Biochemist: The target is Cmr5, a type III-B CRISPR module-associated protein from Bacteroidaceae; the sequence may be only one domain of it. The binder is a nanobody, and both chains are numbered sequentially from their first residue.
Target sequence: MKIKNEYIQKAVEALTQSAIVVNEGYNSVFKGYISGLGASIIQAGLLPSVILYENSPSSRDDKGKVIDAIVYMLVHQFQYTGLKDTSLSNYIISEHLNGNEYKLLLDINEALVAIKLALRMFNSQED
Starting binder sequence: QVQLVESGGGLVQPGRSLRLSCAASGYTFSAIRMAWYRQAPGKQRELVASIWNDGDTNYADSVKGRFTISRDNGKNTVYLQMNSLKPEDTAVYYCNVNGRNYWGQGTQVTVSS

Predicted complex (target, then binder):
Amino acid sequence: MKIKNEYIQKAVEALTQSAIVVNEGYNSVFKGYISGLGASIIQAGLLPSVILYENSPSSRDDKGKVIDAIVYMLVHQFQYTGLKDTSLSNYIISEHLNGNEYKLLLDINEALVAIKLALRMFNSQED
Amino acid sequence: QVQLVESGGGLVQPGRSLRLSCAASGYTFSAIRMAWYRQAPGKQRELVASIWNDGDTNYADSVKGRFTISRDNGKNTVYLQMNSLKPEDTAVYYCNVNGRNYWGQGTQVTVSS
């Protein structure tokens, strides 16, 4: 899969808007969270993976911030404007019922790759 | 943890106004979007209004033209100005951050003649 340069630029915005990146740095746990989400989608499926991450306990460096970054990408890069009014999990359910889940899955995977690459532009920090 | 504290509810007569507020506090987080939901007894929680960090807003059809959502730039605070209140607006109102499934205690709004 070739990733477009504009996706990486938008992923930089997503990382800062989600507060994964603060003052040009990020907690190193986010490397694992991002890779773990990608693996979980393959192993357990899209919806279960999003539900688990979306509902993680809120904290400074919680897994839910990865979902926040993906949502930002989907809305502002991939033009999923309907996502603005609902959770990603509810949106996935709606797209599945309408037969559109596969395209959403592909776009989420592209967003994850872009986020993973963009994260390398910042300073990794131990928690 | 993130804490959500809703306030501003009360008992009012039809046609009157209320202004709700919600402060989100706790660990560092970014409020890309904030929203108000409401839940009447025996009903499911429903979206009332949402506002994104770029200022884009959306409203349920039942409240368009009567309710206005706003947020304080630089703070994780969201407001709901509720004008021309009707008995069917009676519910517990909850704020929400980033569409994630965690909620505060809510604030009761009761509209009765």
């Amino acid at each position: 899969m070739k990733i477009k340069n504009e996706y990486i630029q938008k992923a930089v915005e997503a990382l800062t808007q989600s507060a994964i990146v603060v003052n040009e740095g990020y907690n190193s746990v986010f490397k694992g969270y991002i890779s773990g989400l990608g693996a979980s989608i393959i192993q357990a499926g899209l919806l279960p993976s999003v539900i688990l991450y979306e509902n993680s306990p809120s904290s400074r460096d919680d897994k839910g911030k990865v979902i926040d970054a993906i949502v930002y990408m989907l809305v502002h890069q991939f033009q999923y404007t309907g996502l603005k009014d609902t959770s990603l999990s509810n949106y996935i359910i709606s797209e599945h019922l309408n037969g559109n889940e596969y395209k959403l899955l592909l776009d989420i995977n592209e967003a994850l790759v872009a986020i993973k690459l963009a994260l390398r532009m910042f300073n990794s920090q131990e928690d | 943890q993130v804490q959500l504290v809703e306030s501003g509810g009360g008992l009012v007569q039809p046609g009157r106004s209320l202004r709700l507020s919600c402060a989100a506090s706790g660990y560092t987080f970014s409020a890309i979007r904030m929203a108000w939901y409401r839940q009447a007894p025996g009903k499911q929680r429903e979206l009332v209004a949402s506002i994104w960090n770029d200022g884009d807003t959306n409203y349920a059809d039942s409240v368009k033209g009567r309710f206005t959502i706003s947020r304080d730039n630089g703070k994780n605070t969201v407001y709901l100005q509720m004008n021309s209140l009707k008995p069917e607006d009676t519910a517990v109102y909850y704020c929400n951050v980033n569409g994630r499934n965690y909620w505060g205690q809510g604030t009761q709004v009761t509209v009765s003649s």

Structural biologist: Nothing here is measured: the structures are computed, and the effect of each sequence change is inferred from how a structure prediction model rates the interface.

Biochemist: The starting design is our first baseline. The first trial is Trp52Phe/Val97His, one mutation in CDR2 and one in CDR3. How should this variant be ranked against the baseline in binding the target?

Structural biologist: Above it, by prediction, so both mutations carry forward. Trp52 packs on the target's Val75 and Lys84, and its side chain hydrogen-bonds to the backbone of Lys84. Phe52 gives up that bond but packs on Val71, Val75, His76 and Lys84. Residue 97 has no steady target contact before or after. Elsewhere, the binder's Ser30 gains a hydrogen bond to Asp68, while its Asn101 loses one to Asn55. My inference is that a purely nonpolar ring suits the valines here, though the pair was tested together.

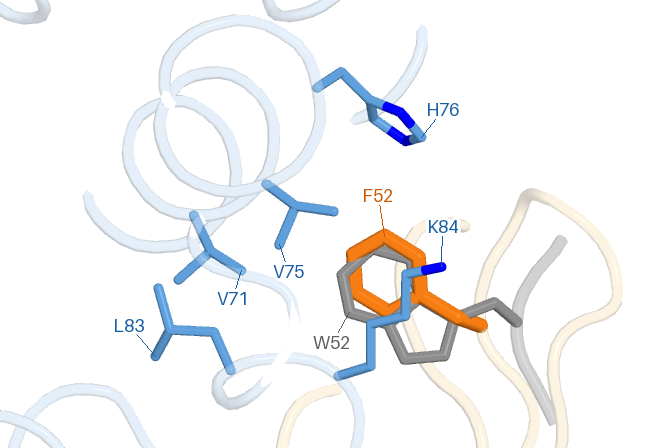
Close-up of Trp52Phe, with the old side chain in gray, the new one in orange and the target's Val71, Val75, His76, Leu83 and Lys84 in blue. Here and below, any dashes link polar atoms that lie close in one sampled model; the description keeps to bonds found in a majority of the models.

Biochemist: Next is Asn53Ser/Gly99Gln, in CDR2 and CDR3. Keep or toss, binding-wise?

Structural biologist: Either; predicted binding is about unchanged, and the baseline stays as it was. Asn53 packs on the target's Tyr72 and hydrogen-bonds to His76. Ser53 keeps the bond but loses the packing. Gly99 has no steady contact, whereas Gln99 packs on Thr86 and its side chain hydrogen-bonds to the backbone of Ser87. The new contacts may simply offset the lost one.

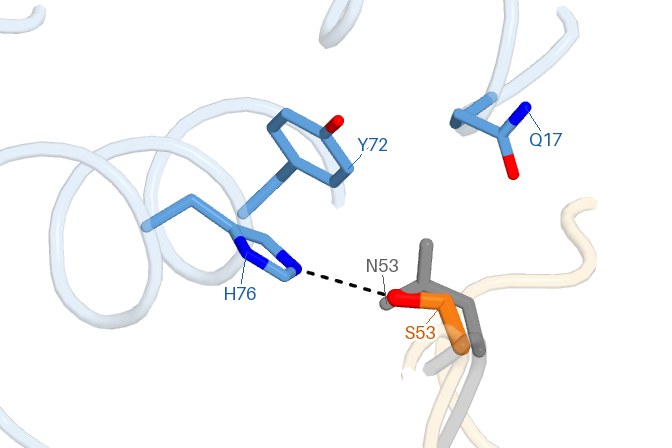
Close-up of Asn53Ser near the target's Gln17, Tyr72 and His76.

Biochemist: Now two CDR2 mutations, Ser50Asn/Phe52Tyr. Does the pair favour binding or disfavour it?

Structural biologist: It strongly disfavours it, according to the model, and is dropped. In the baseline, Ser50 lies lightly against the target's Lys84 and Asp85, and Phe52 packs on Val71, Val75, His76 and Lys84. With the pair, the model can't place the binder confidently, so there are no new contacts to interpret. Extra size and polarity may fit poorly here, but which mutation does the harm is unknown.

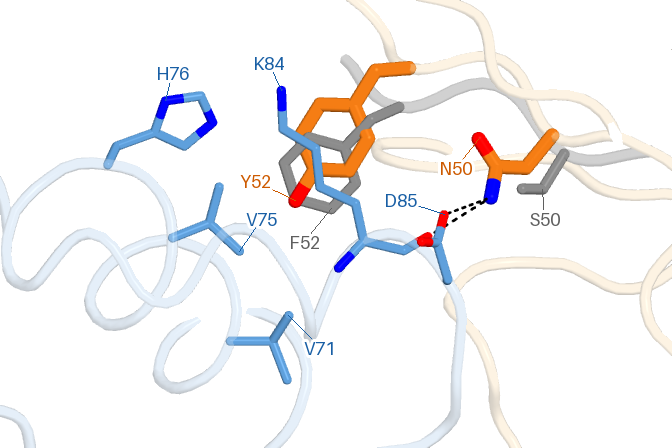
Close-up of Ser50Asn and Phe52Tyr, with the target's Val71, Val75, His76, Lys84 and Asp85.

Biochemist: Then Arg33Val in CDR1 with Asn98Leu in CDR3. Does this variant weaken or strengthen the association of the binder with the target?

Structural biologist: Neither, as far as the prediction shows, so the baseline holds. Arg33's side chain hydrogen-bonds to the backbone of the target's Lys84; Val33 only grazes that residue. Asn98 packs on and hydrogen-bonds to Asp68, while Leu98 packs on Asp85 and Thr86 instead. The new nonpolar packing may make up for the lost hydrogen bonds.

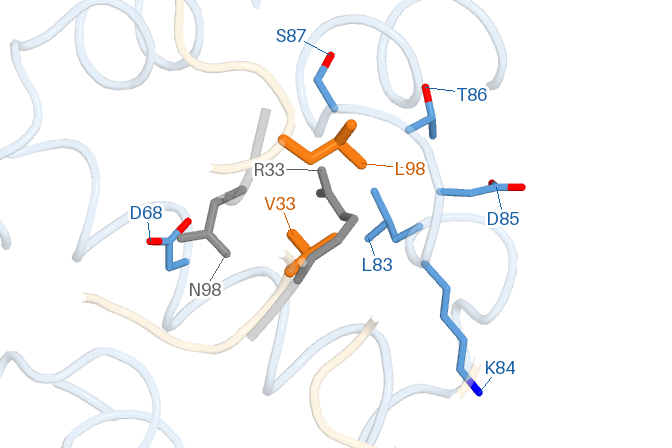
Close-up of Arg33Val and Asn98Leu, with the target's Asp68, Leu83, Lys84, Asp85, Thr86 and Ser87.

Biochemist: Next, Ile32Pro in CDR1 and Asn101Ser in CDR3. Could you say whether the binder then attaches to the target better than before?

Structural biologist: No, it is predicted to attach far less well, and the baseline is kept. Ile32 packs on the target's Gln17, Ser18, Asp68 and Tyr72, whereas Asn101 makes only marginal contact with Glu54 and Asn55. The variant yields no trustworthy placement. Proline stiffens the chain and lacks isoleucine's shape, a likely problem at such a buried spot, though Asn101Ser can't be excluded.

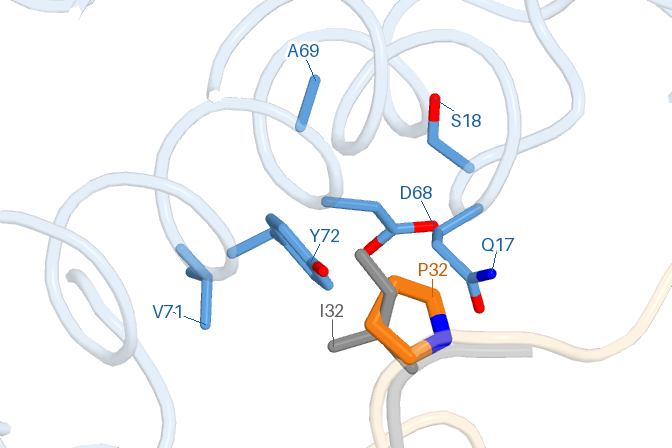
Close-up of Ile32Pro, with the target's Gln17, Ser18, Asp68, Ala69, Val71 and Tyr72.

Biochemist: Phe29Leu/Arg33Gly puts both mutations in CDR1. Does it show enhanced affinity over the baseline?

Structural biologist: Yes, enhanced affinity is predicted, and the pair joins the baseline. Residue 29 touches the target's Ala19 only lightly, as Phe or as Leu. Arg33 loses its hydrogen bond to the Lys84 backbone, and Gly33 has no steady contact. Meanwhile the binder's Asn98 leaves Asp68 and packs on Thr86. Glycine may give Asn98 room to shift, but the contacts don't really account for the gain.

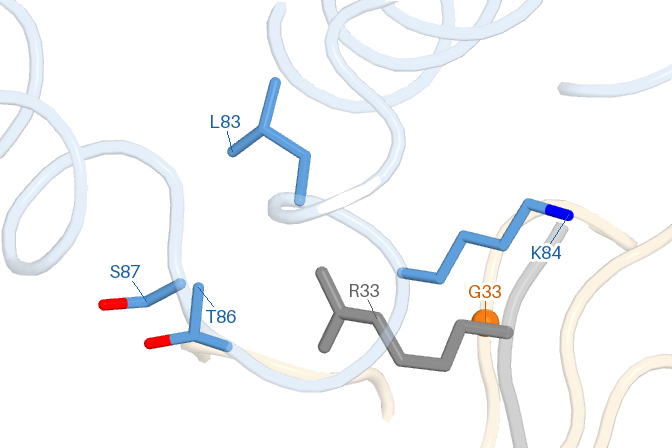
Close-up of Arg33Gly, with the target's Leu83, Lys84, Thr86 and Ser87.

Biochemist: From that new baseline, the next trial is Thr28Phe in CDR1 with Asn98Thr in CDR3. How should it rank against the baseline?

Structural biologist: Level with it, by prediction, so neither mutation is adopted. Thr28 packs on the target's Ala19, and Phe28 packs on Val22; in both, the residue's backbone hydrogen-bonds to Lys65. Asn98 packs on Thr86 and its side chain bonds to that residue's backbone. Thr98 loses the bond but packs on both Asp85 and Thr86. Contacts seem to be exchanged rather than won.

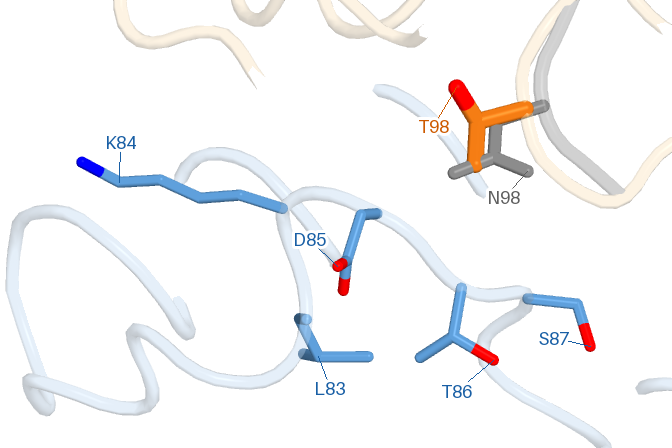
Close-up of Asn98Thr, with the target's Leu83, Lys84, Asp85, Thr86 and Ser87.

Biochemist: Leu29Phe/Phe52Trp restores the starting residues at one CDR1 and one CDR2 position. Keep or toss?

Structural biologist: Toss; binding is predicted to worsen. Position 29 still only brushes the target's Ala19. Trp52 packs on Val71, Val75 and Lys84 and gains a hydrogen bond to His76. Around it, however, the binder's Asn53 loses its contacts with Tyr72 and His76, and Asp54 no longer packs on His76. A new bond from Asn101 to Asn55 doesn't compensate. The larger tryptophan may crowd its CDR2 neighbours.

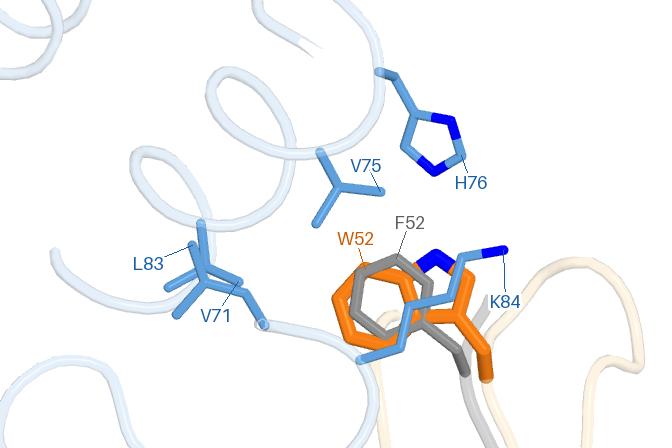
Close-up of Phe52Trp, with the target's Val71, Val75, His76, Leu83 and Lys84.

Biochemist: Ile32Trp/Phe52Leu changes CDR1 and CDR2. Does it favour binding or disfavour it?

Structural biologist: The model says it disfavours binding heavily, so the baseline is unchanged. Ile32 packs on the target's Gln17, Ser18, Asp68, Val71 and Tyr72; Phe52 covers Val71, Val75, His76 and Lys84. Once both change, the predicted complex is too uncertain to read. The likely trouble is size, too much at 32 and too little at 52, but the two effects aren't separated.

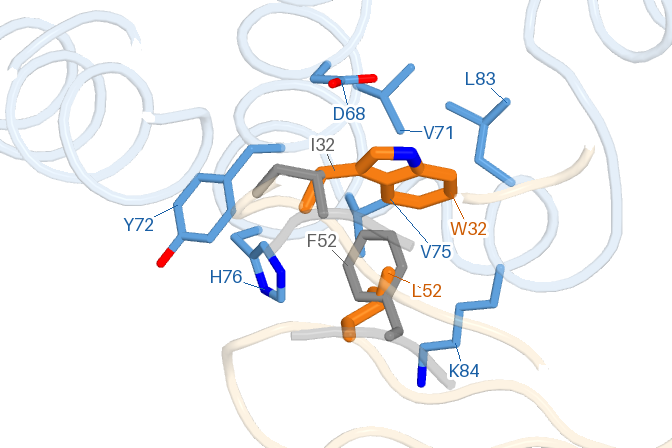
Close-up of Ile32Trp and Phe52Leu, with the target's Asp68, Val71, Tyr72, Val75, His76, Leu83 and Lys84.

Biochemist: Two CDR3 mutations follow, Gly99Lys/Tyr102Asn. Do they weaken or strengthen the association?

Structural biologist: They weaken it, by prediction, and are set aside. Lys99 packs on the target's Thr86 and Ser87, where Gly99 made only slight contact with Glu54 and Ser87. Tyr102 packs on Ser56, Pro57 and Ser58; Asn102 keeps only Ser58, with an added hydrogen bond. The binder's Asn53 and Asn58 also lose hydrogen bonds to Gln17 and Asp85. Losing the aromatic ring beside Pro57 is a plausible cause, but not an isolated one.

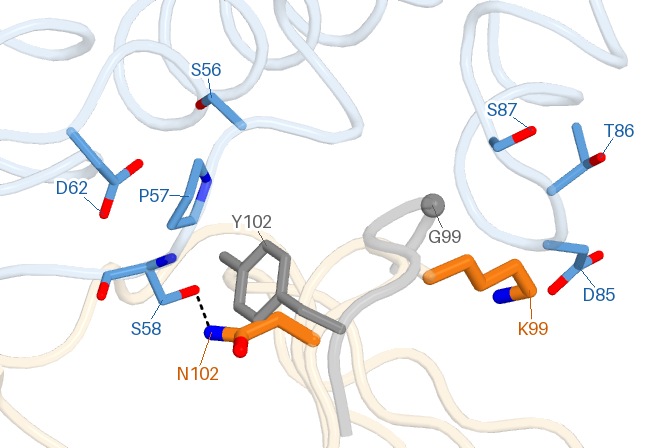
Close-up of Gly99Lys and Tyr102Asn, with the target's Ser56, Pro57, Ser58, Asp62, Asp85, Thr86 and Ser87.

Biochemist: Also in CDR3, Asn98Pro/Tyr102Phe. Does the binder attach better than before?

Structural biologist: No, much less well, the model suggests, and the baseline stands. Asn98's side chain hydrogen-bonds to the backbone of the target's Thr86, which proline's cannot do. Tyr102 packs on Ser56, Pro57 and Ser58, and Phe102 would lack only the hydroxyl. No dependable pose emerges. Proline's rigidity is the likelier culprit, but that remains an inference.

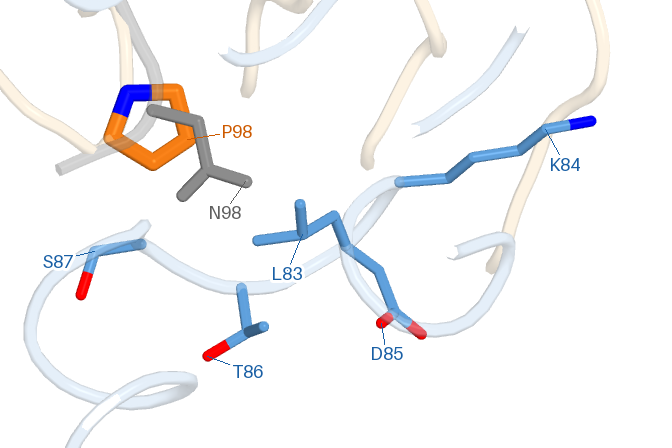
Close-up of Asn98Pro, laid onto the earlier design's pose, with the target's Leu83, Lys84, Asp85, Thr86 and Ser87.

Biochemist: Asp56Ser in CDR2 comes with Tyr102Ile in CDR3. Does this variant show enhanced affinity over the baseline?

Structural biologist: No, its predicted affinity is diminished, and the mutations are not kept. Asp56 packs on the target's Lys84 and forms a salt bridge with it; Ser56 offers only a hydrogen bond. Tyr102 spans Ser56, Pro57 and Ser58, while Ile102 packs on Ser58 alone. Both changes trim the interface, and losing the charge pair probably matters, but their shares are unknown.

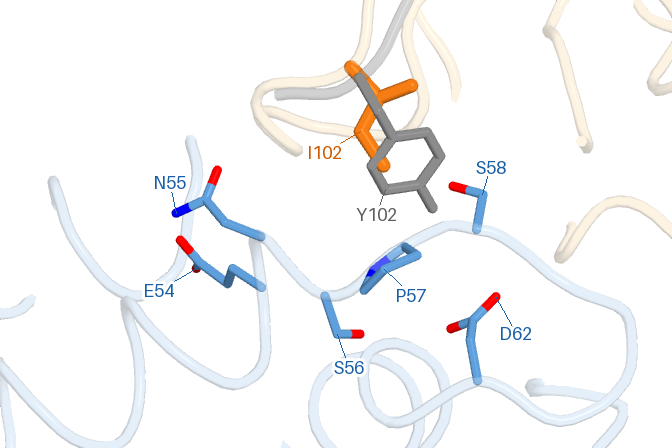
Close-up of Tyr102Ile, with the target's Glu54, Asn55, Ser56, Pro57, Ser58 and Asp62.

Biochemist: Ser50His/Gly99Glu alters CDR2 and CDR3. Where does it rank against the baseline?

Structural biologist: Far below it, by prediction; the baseline remains. Ser50 sits lightly against the target's Lys84 and Asp85, and Gly99 skims Glu54 and Ser87. The model finds no pose it trusts for the variant. Glu99 could meet like charge at Glu54, and His50 is much bulkier than serine; either could be responsible.

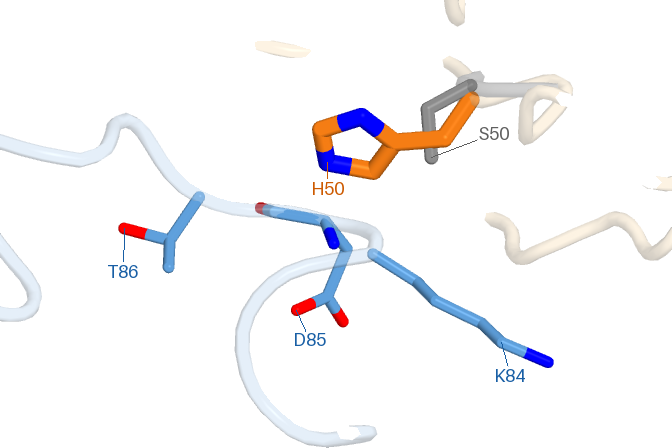
Close-up of Ser50His, laid onto the earlier design's pose, with the target's Lys84, Asp85 and Thr86.

Biochemist: Tyr27Lys/Ser30Glu introduces two charges into CDR1. Keep or toss?

Structural biologist: Toss; predicted binding worsens greatly. Tyr27 hydrogen-bonds to the target's Ser58 and packs on Ser59 and Arg60, but Lys27 sets a like charge close to Arg60. Ser30 packs on Ser18 and Asp68 and hydrogen-bonds to Asp68, whereas Glu30 scarcely reaches Gln17. The binder's Ala31 also loses a backbone-to-backbone hydrogen bond with Gln17. Charge repulsion is the simplest reading, with Asp68 a poor neighbour for glutamate.

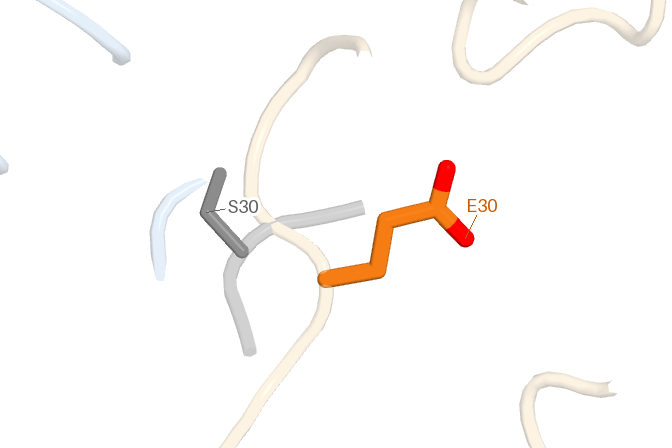
Close-up of Ser30Glu, with the old binder laid onto the new pose and no target residue close enough to be drawn.

Biochemist: Tyr27Leu/Thr28Lys is another CDR1 pair. Does it favour binding or disfavour it?

Structural biologist: It is predicted to disfavour it severely, so the baseline is retained. Leu27 lacks the ring that packs on the target's Ser59 and Arg60 and the hydroxyl needed to bond with Ser58. Thr28 packs on Ala19 and its backbone bonds to Lys65, so Lys28 may bring repulsion there. The variant has no reliable pose, and the two mutations can't be told apart.

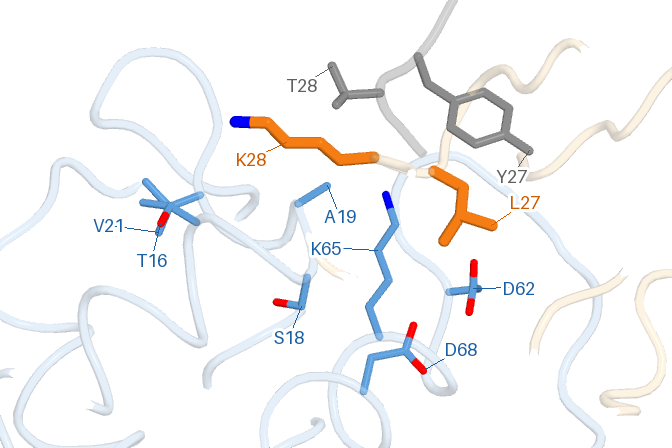
Close-up of Tyr27Leu and Thr28Lys, laid onto the earlier design's pose, with the target's Thr16, Ser18, Ala19, Val21, Asp62, Lys65 and Asp68.

Biochemist: Now Met34Ile in CDR1 with Asn98Lys in CDR3. Do they weaken or strengthen the association?

Structural biologist: They strengthen it, the model predicts, and both enter the baseline. Residue 34 has no steady target contact in either form. Asn98 packs on the target's Thr86 and bonds to its backbone; Lys98 packs on Asp85, Thr86 and Ser87, and its side chain bonds to the backbone of Lys84. The binder's Asn96 gains a hydrogen bond to Ser58, though Asn58 loses one to Asp85. Lysine's reach and its charge near Asp85 plausibly help, but Met34Ile may contribute.

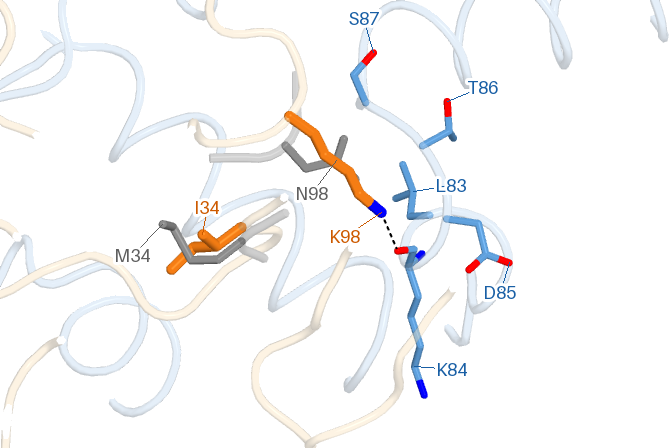
Close-up of Met34Ile and Asn98Lys, with the target's Leu83, Lys84, Asp85, Thr86 and Ser87.

Biochemist: Against this updated baseline, Tyr27Ile in CDR1 is paired with Asn96Thr in CDR3. Does the binder attach better?

Structural biologist: No, far less well by prediction, and neither mutation is taken up. Tyr27 packs on the target's Ser59 and Arg60, and Asn96 hydrogen-bonds to Ser58. The model loses confidence in the pose, leaving no replacement contacts to compare. Isoleucine has no aromatic ring to lay against Arg60, a plausible weakness, but Asn96Thr could also be at fault.

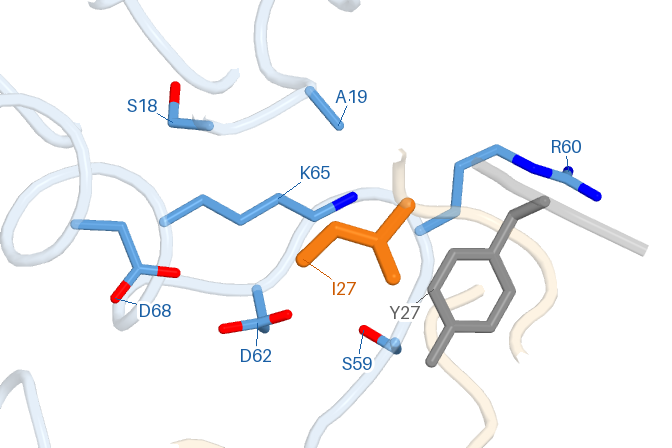
Close-up of Tyr27Ile, laid onto the earlier design's pose, with the target's Ser18, Ala19, Ser59, Arg60, Asp62, Lys65 and Asp68.

Biochemist: And Asn53Asp in CDR2 with Arg100Leu in CDR3: is affinity enhanced over the baseline?

Structural biologist: No, it is predicted to be sharply diminished, so the baseline stays. Arg100 forms salt bridges with the target's Asp62 and Asp68, and hydrogen-bonds to Ser58 and the backbone of Gly64. Leucine can do none of this. Asn53 hydrogen-bonds to Gln17 and His76 and packs on Tyr72. With no confident placement, the blame can't be divided, but losing a positive charge between two acids is the obvious suspect.

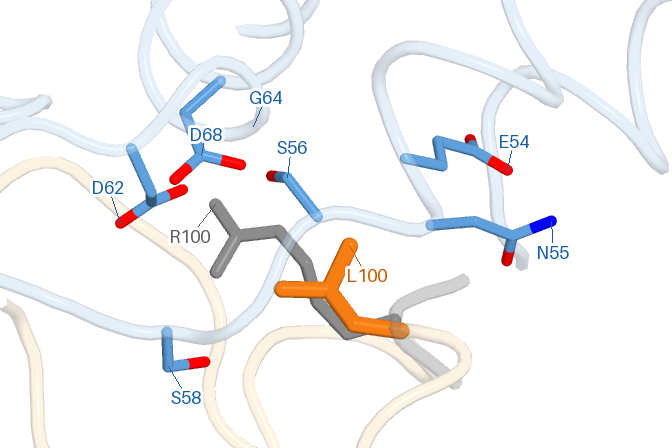
Close-up of Arg100Leu, laid onto the earlier design's pose, with the target's Glu54, Asn55, Ser56, Ser58, Asp62, Gly64 and Asp68.

Biochemist: So which design is best overall?

Structural biologist: The one that took shape with Met34Ile/Asn98Lys. It carries Phe29Leu, Arg33Gly, Met34Ile, Trp52Phe, Val97His and Asn98Lys, and is predicted to bind far better than the starting design.
Best binder sequence: QVQLVESGGGLVQPGRSLRLSCAASGYTLSAIGIAWYRQAPGKQRELVASIFNDGDTNYADSVKGRFTISRDNGKNTVYLQMNSLKPEDTAVYYCNHKGRNYWGQGTQVTVSS

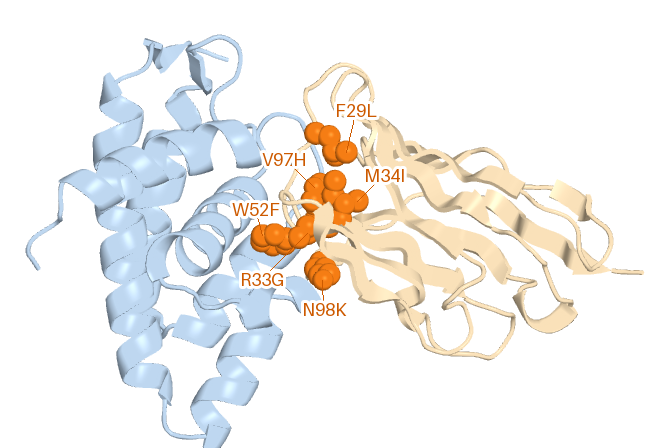
The whole complex of the best design, with the target in pale blue, the binder in pale orange and the side chains that differ from the start as orange spheres.

Biochemist: What does this target want from a binder?

Structural biologist: The predictions favor nonpolar side chains of the right size over the helix bearing Val71, Tyr72 and Val75: Ile at 32 and Phe at 52. Pro or Trp at 32, and Tyr, Trp or Leu at 52, all sit in losing pairs.

They favor Arg100 facing Asp62 and Asp68, and acids at 54 and 56 facing Lys84. Tyrosines suit 27, against Ser59 and Arg60, and 102, against Asn55, Ser56 and Pro57; every replacement tried at either position came in a pair that ranked lower.

Position 98 is more forgiving. Lys looks best, Leu and Thr came out level in their pairs, and Pro is one to avoid. Ser50 is best left small, since Asn and His both appeared in failed pairs. Gly99 tolerated Gln, but not clearly Lys or Glu.

Finally, avoid placing positive charge near Arg60 or Lys65, or negative charge near Asp68. Since every trial changed two residues, these are leanings, and single mutations would be needed to settle them.